# A nanobody against a lactoylglutathione lyase family protein

Target, from Alphaproteobacteria: MYSSRDFSFARNFVAIILLMIGSAASSQNAVYDIGNYVSDVEASQKFYTSVFGFEVVMSWNEMEVSEDGVDYKTIPHKGVYMRDVNGTHLEFIESGNPENYREVQEPINHFAIRVDDVELTIARAIEAGAKLAIPISHIRIGSLNVRSGFVFGPDGERIQLVEILAE

Starting nanobody: QVQLVESGGGLVQPGGRLRLSCAASGFSFGIKYAQWYRQSPGTERELVAAINVVDGSTDYGDSVKGRFTISRDNAKTTVYLEMNSLKPEDTATYYCSAWYYVVEYWGRGTQVTVSS

A model of the two together, with the target as the first chain:
């Protein structure tokens, strides 16, 4: 009859498997930010920092975009990322027509969800009845390097899906 | 500068037709997704039509289905709204929106008035 030592080999296999599973779970779906379109990013930044004490995480005047993740183009894109004490982000983007901004644009534009795999999540969302809004693009803004696409939710809400690439 | 400009609005009699255009400038890769909205004074903004330029799919508000058609040009720089069998209830300011990568842009609107 084999001793209790024969079972220690099986426990070592389980530990290795659990370690690999633990690593895969580190990027679960989470609300990443709320995206807002505003007429004056500096004015919005001043308001939220002074009234609510939000921390500025980064600001930018351009982003790099690509359809294939290889050939990037730089485009104008002005914004600021702020965060509260709990780490929840607000994104403020200077966009739209400044002359009639409030007439045609909803300031709260979208919310973003961080996901492990943006392609798989879009496919899942469409299977569940979502409509594709924007196909996946590669975006670089400051220290962020992401793959991102948009879907419309059941009531037409704008949902950004964000896969954060290598940090 | 990235910009959307609507045109083609005007005064038309009931049963008439109009064609609205939404011209994009500063869009390097063309329009990927576009919508037409309308708003009358005292009402909420209403989705009229949408087009996904990548796969060609379209969607319409119930009140305009069968009468309105959304389309695009081959260069993907202009989106159209063909409006047939116009009714007084179609009187509104019509707004175009379009997405440029992860950013949504709006035009200033064009007025459509259906009146005898």

The site consists mostly of target strands, with a neighboring helix and loops. The binder's CDR3 lies across the target's Tyr37, Met63, Ile139 and Phe150, CDR1 and CDR2 reach the stretch from Lys131 to Pro135, and the framework covers the target's helical Val104.

All structures here are models, and every verdict on binding is a prediction drawn from them rather than a measurement. Each variant is made from, and compared with, the best design so far, called the template. Mutations are always in the binder, and numbering runs sequentially along each chain, not by an antibody scheme.

## CDR3 and the target's strands

The first variant combines D59Y in CDR2 with V103W in CDR3 and scores below the starting design. No reliable binding mode emerges. The binder's Asp59 had formed a salt bridge with the target's Lys131, and its Val103 had rested against the target's Tyr37 and His77. Lost charge pairing or excess bulk could be responsible.

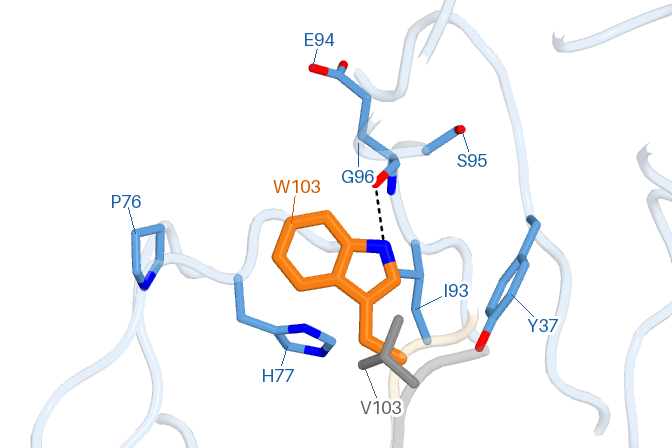
V103W beside target Tyr37 and His77, with the old side chain gray, the new one orange and target residues blue. Throughout, dashed lines are the polar contacts of just the one model drawn; the text follows the consensus of the predictions, so the two can differ.

With N52F and V102Y, the variant scores about level with the template. The binder's Phe52 trades a hydrogen bond to the backbone of target Leu132 for packing on Lys131 and Phe152. Its Tyr102 keeps the valine's contacts with target Met63, Ile139 and Phe150 and adds Tyr37 and Gln160. Binder Glu104, however, loses its hydrogen bond to target Asn109, so gains and losses may cancel. The template is unchanged.

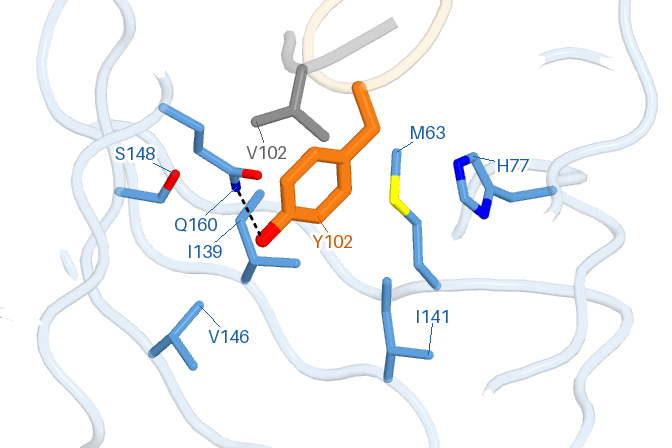
V102Y among target Met63, Ile139 and Gln160.

Together, S28T, Y33D, V102T and E104P are predicted to diminish binding sharply, and the complex cannot be modeled with confidence. In the template, binder Glu104 forms a salt bridge with target Arg158, a hydrogen bond to Asn109 and backbone hydrogen bonds to Tyr37 and Ser95. Proline has neither the charge nor a backbone NH, making it a plausible cause among the four.

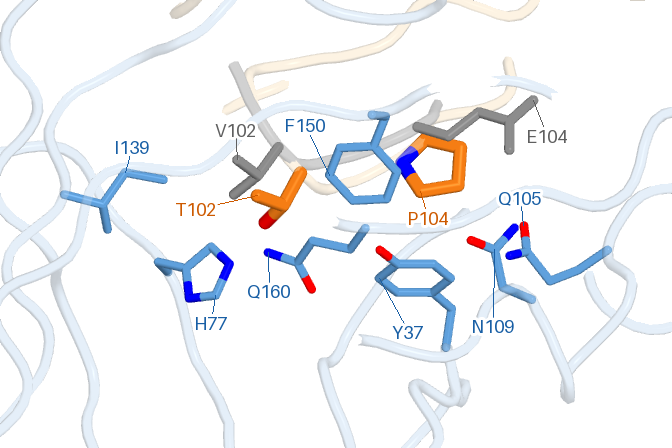
V102T and E104P with target Tyr37, Asn109 and Phe150.

The pair D59W and E104Y also scores far below the template, with no dependable placement on the target. Aromatic rings replace the acids that paired with target Lys131 and Arg158. Tyrosine keeps the backbone NH, which suggests that the charges themselves matter.

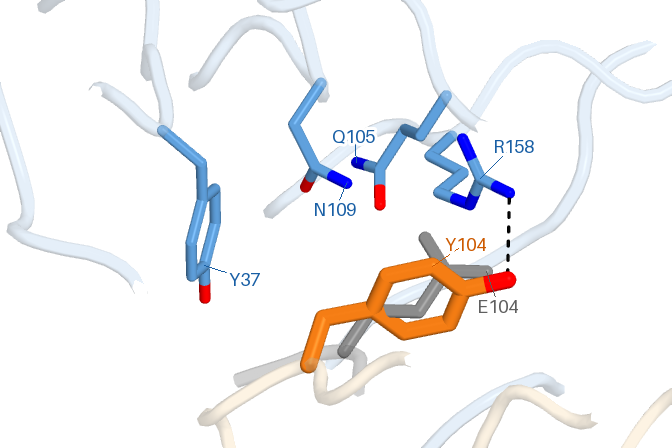
E104Y near target Tyr37, Asn109 and Arg158.

Y33D with Y101I leaves predicted binding essentially unchanged, and neither is kept. Binder position 33 exchanges packing on target Ala133 and Phe152 for a salt bridge with Arg158. The binder's Ile101 holds on to target Val65 but gives up Glu67 and Ser137. Neither tyrosine appears indispensable.

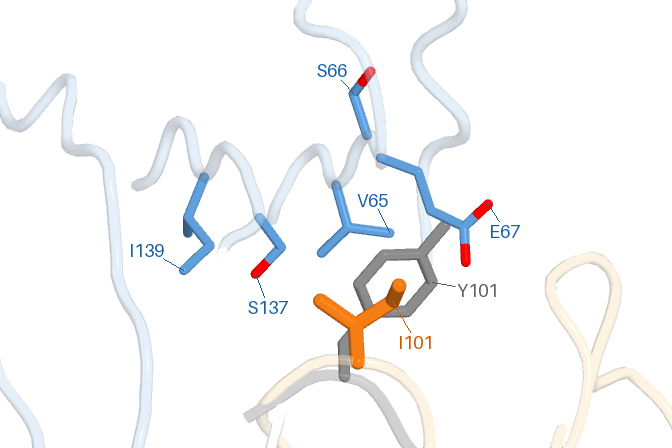
Y101I beside target Val65, Glu67 and Ser137.

A variant carrying Y33V, V103P, E104Y and Y105R underperforms badly in silico and finds no convincing binding mode. It again removes the acid facing target Arg158, while proline constrains the binder's backbone beside target Tyr37 and His77. The individual effects cannot be separated.

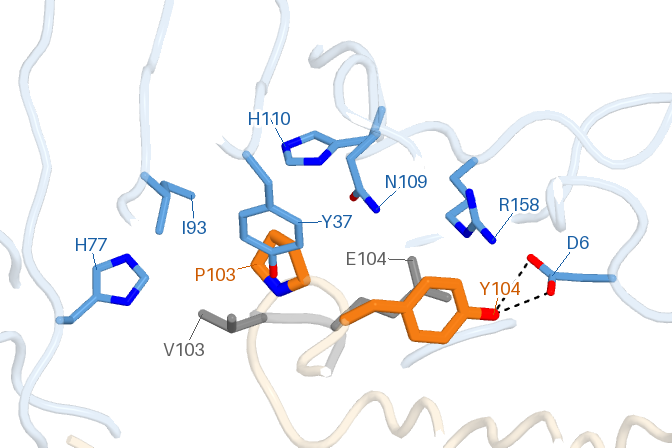
E104Y and V103P with target Tyr37, His77 and Arg158.

## CDR2 and the patch around target Phe152

S28T and N52I are predicted to boost binding, and both enter the template. Binder position 28 only grazes target Lys73 before and after. Position 52 gives up its hydrogen bond to the backbone of target Leu132, and the isoleucine packs on Lys131, Ala133 and Phe152. Binder Gln35 also gains a hydrogen bond to target Arg158. A good fit to this largely nonpolar patch is the likelier explanation, although the two mutations are not tested apart.

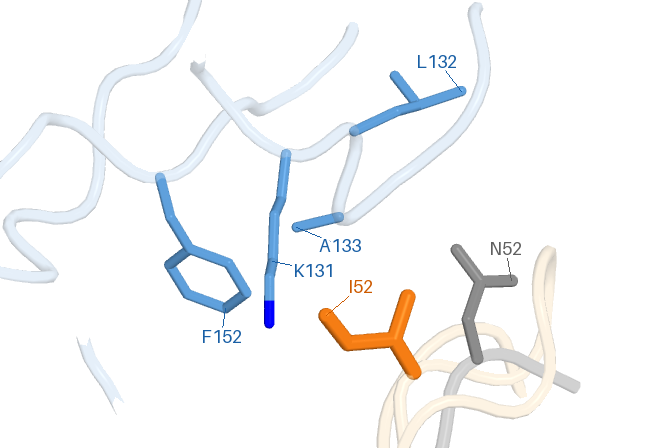
N52I against target Lys131, Ala133 and Phe152.

The combination of I52L, Y101N, V102T and E104K is predicted to bind far more weakly than the new template. Its position on the target is uncertain. Lysine puts a positive charge where the binder's glutamate paired with target Arg158, and that probable repulsion obscures whether leucine could serve at binder position 52.

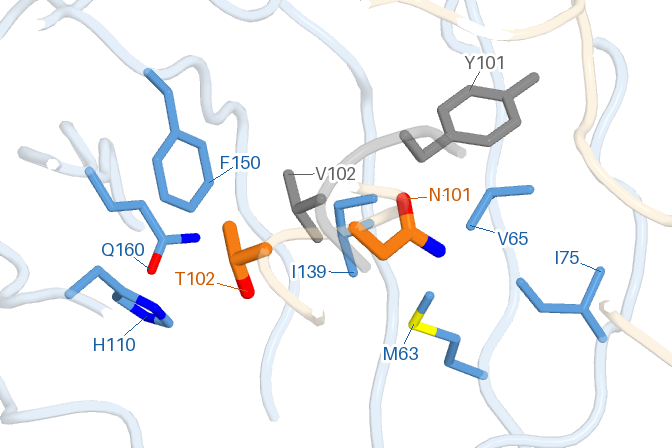
V102T and Y101N, laid onto the earlier design's pose, near target Val65, Ile139 and Phe150.

## The center of CDR3 and neighboring CDR1

Introducing F29Y, W99G, V102T and Y105S is predicted to diminish binding. The binder's Trp99 had packed on target Asn109, Ile134, Phe150 and Arg158, whereas glycine makes no lasting contact, and the binder shifts. Its Thr102 gains a hydrogen bond to target His77 but leaves Ile139, and its Tyr29 packs on target Lys73 and Ile75. These additions apparently cannot make up for the missing indole ring.

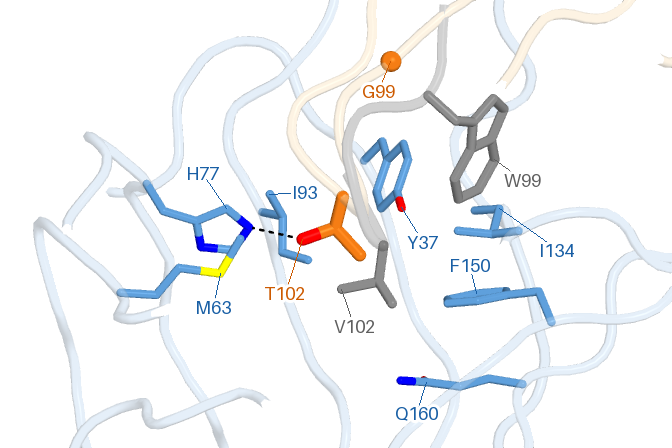
V102T and W99G among target His77, Ile134 and Phe150.

The variant with F29I, D59L, Y101E and V103L scores below the template. Binder Glu101 makes a hydrogen bond to target Ser137 but sits close to the target's Glu67, where like charges probably repel. Binder Leu103 preserves the packing on target Met63 and His77. Neither new side chain at binder positions 29 and 59 engages the target steadily.

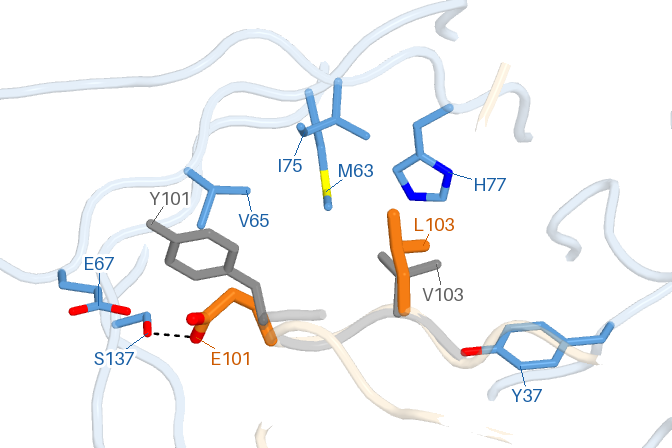
Y101E and V103L near target Met63, Glu67, His77 and Ser137.

Y33M, Y100I, Y101P and V103I yield a variant that outperforms the template in silico, and all four are carried forward. Binder Ile103 adds target Tyr37 to the contacts with Met63 and His77, plausibly because its extra carbon fills the space better. Binder Met33 retains target Phe152, and binder Asp55 gains a salt bridge with target Lys131. The new residues at binder positions 100 and 101 lose most of the tyrosines' contacts. Proline may instead stiffen the loop, but no single mutation can be credited.

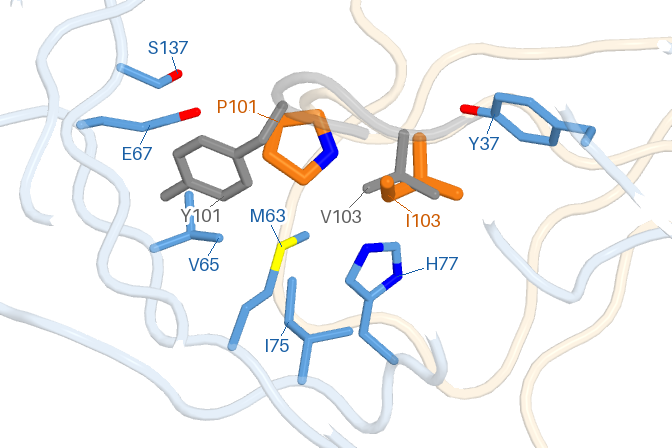
Y101P and V103I with target Tyr37, Met63, Val65 and His77.

## Side chains across the CDRs

With T28N, I52A, V54D and S57N, the variant is predicted to bind much more weakly than the updated template. CDR2 loses the packing of Ile52 on target Lys131, Ala133 and Phe152, that of Val54 on target Pro135, and the hydrogen bond from Ser57 to target Lys131. Binder Asp59 regains its salt bridge to that lysine, but this seems a poor substitute for the nonpolar contacts.

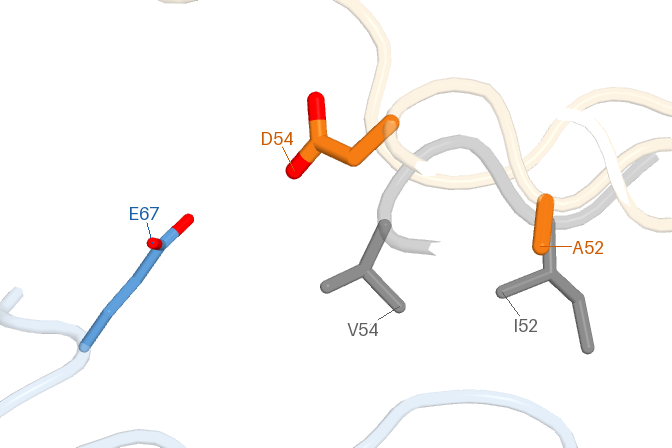
I52A and V54D, with the old binder laid onto the new pose and target Glu67 drawn.

V102H plus Y105F scores far below the template. Yet binder His102 keeps the contact with target Ile139, adds Ile134, Ser137, Ser148 and Phe150, and forms a hydrogen bond to the backbone of Ser148. Binder position 105 remains peripheral. The contacts do not explain the loss, though burying a polar imidazole could be costly.

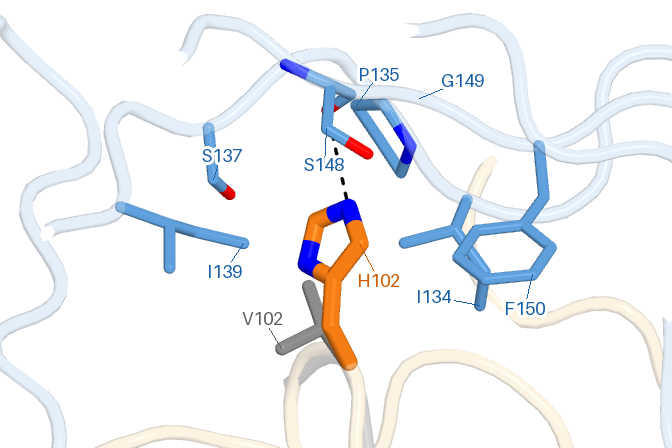
V102H among target Ile134, Ile139, Ser148 and Phe150.

M33I and I103S are predicted to diminish binding greatly. Binder Ile33 keeps target Phe152 and adds Ala133 and Ile134, but binder Ser103 replaces packing on target Tyr37, Met63 and His77 with a hydrogen bond to the histidine. Binder Asp55 also loses its salt bridge. A small polar side chain probably leaves the space at position 103 underfilled.

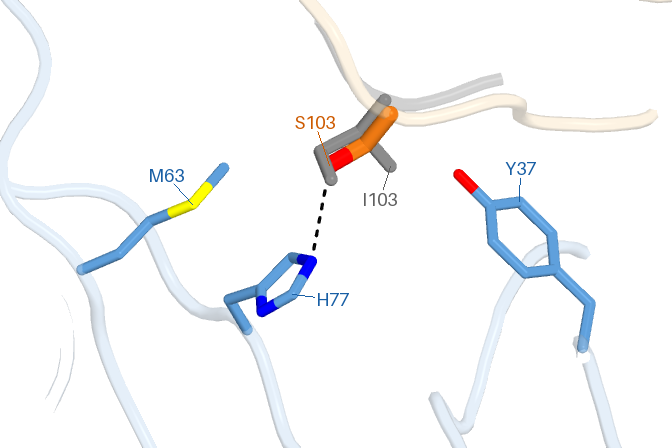
I103S beside target Tyr37, Met63 and His77.

The set F29L, S57Y, V102S and E104K underperforms by a wide margin in silico, with no trustworthy model of the complex. It removes the binder's phenyl ring from target Val65, Glu67, Lys73 and Ile75, and alters the partners of target Lys131 and Ile139. It also reverses the charge facing target Arg158, a likely contributor.

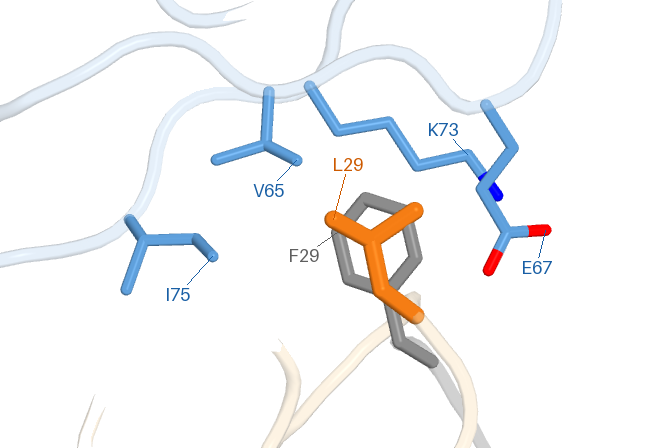
F29L, laid onto the earlier design's pose, near target Val65, Glu67, Lys73 and Ile75.

## What the target wants from a binder

The best design carries S28T, Y33M, N52I, Y100I, Y101P and V103I. It scores far above the starting nanobody, and its modeled interface is moderately confident.

Its sequence: QVQLVESGGGLVQPGGRLRLSCAASGFTFGIKMAQWYRQSPGTERELVAAIIVVDGSTDYGDSVKGRFTISRDNAKTTVYLEMNSLKPEDTATYYCSAWIPVIEYWGRGTQVTVSS

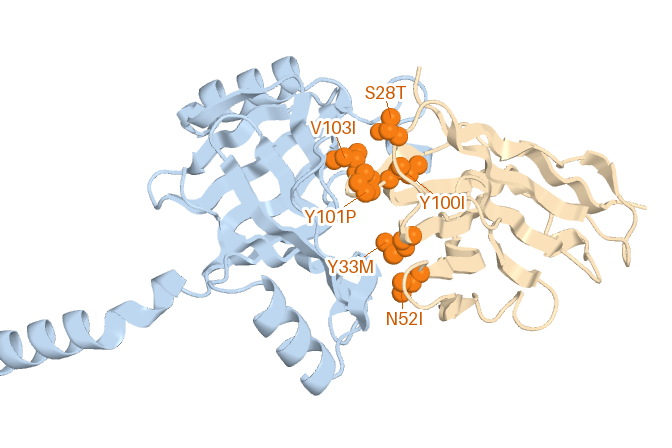
The whole final complex, with the target pale blue, the binder pale orange and side chains that differ from the start as orange spheres.

The predictions favor glutamate at binder position 104, paired with target Arg158 and Asn109. Every variant replacing it loses a reliable binding mode, although each carries other mutations too. Around it, they favor nonpolar binder residues: Trp99 on target Ile134 and Phe150, Val102 on Ile139, and Ile103 against Tyr37, Met63 and His77. Tyrosine appears tolerated at binder position 102.

In CDR2, the models favor Ile52 on target Ala133 and Phe152, Val54 on Pro135, and polar partners for Lys131. The best design also retains binder Phe29 on target Val65 and Ile75, binder Lys32 paired with target Glu67, and the framework packing around target Val104. Binder positions 33, 100 and 101 do not seem to need their tyrosines.

The predictions argue against a positive charge facing target Arg158, an acid beside target Glu67, histidine at binder position 102, and tryptophan or serine at 103. They also disfavor shrinking binder Trp99 or Ile52, or trading snug nonpolar packing for a lone hydrogen bond.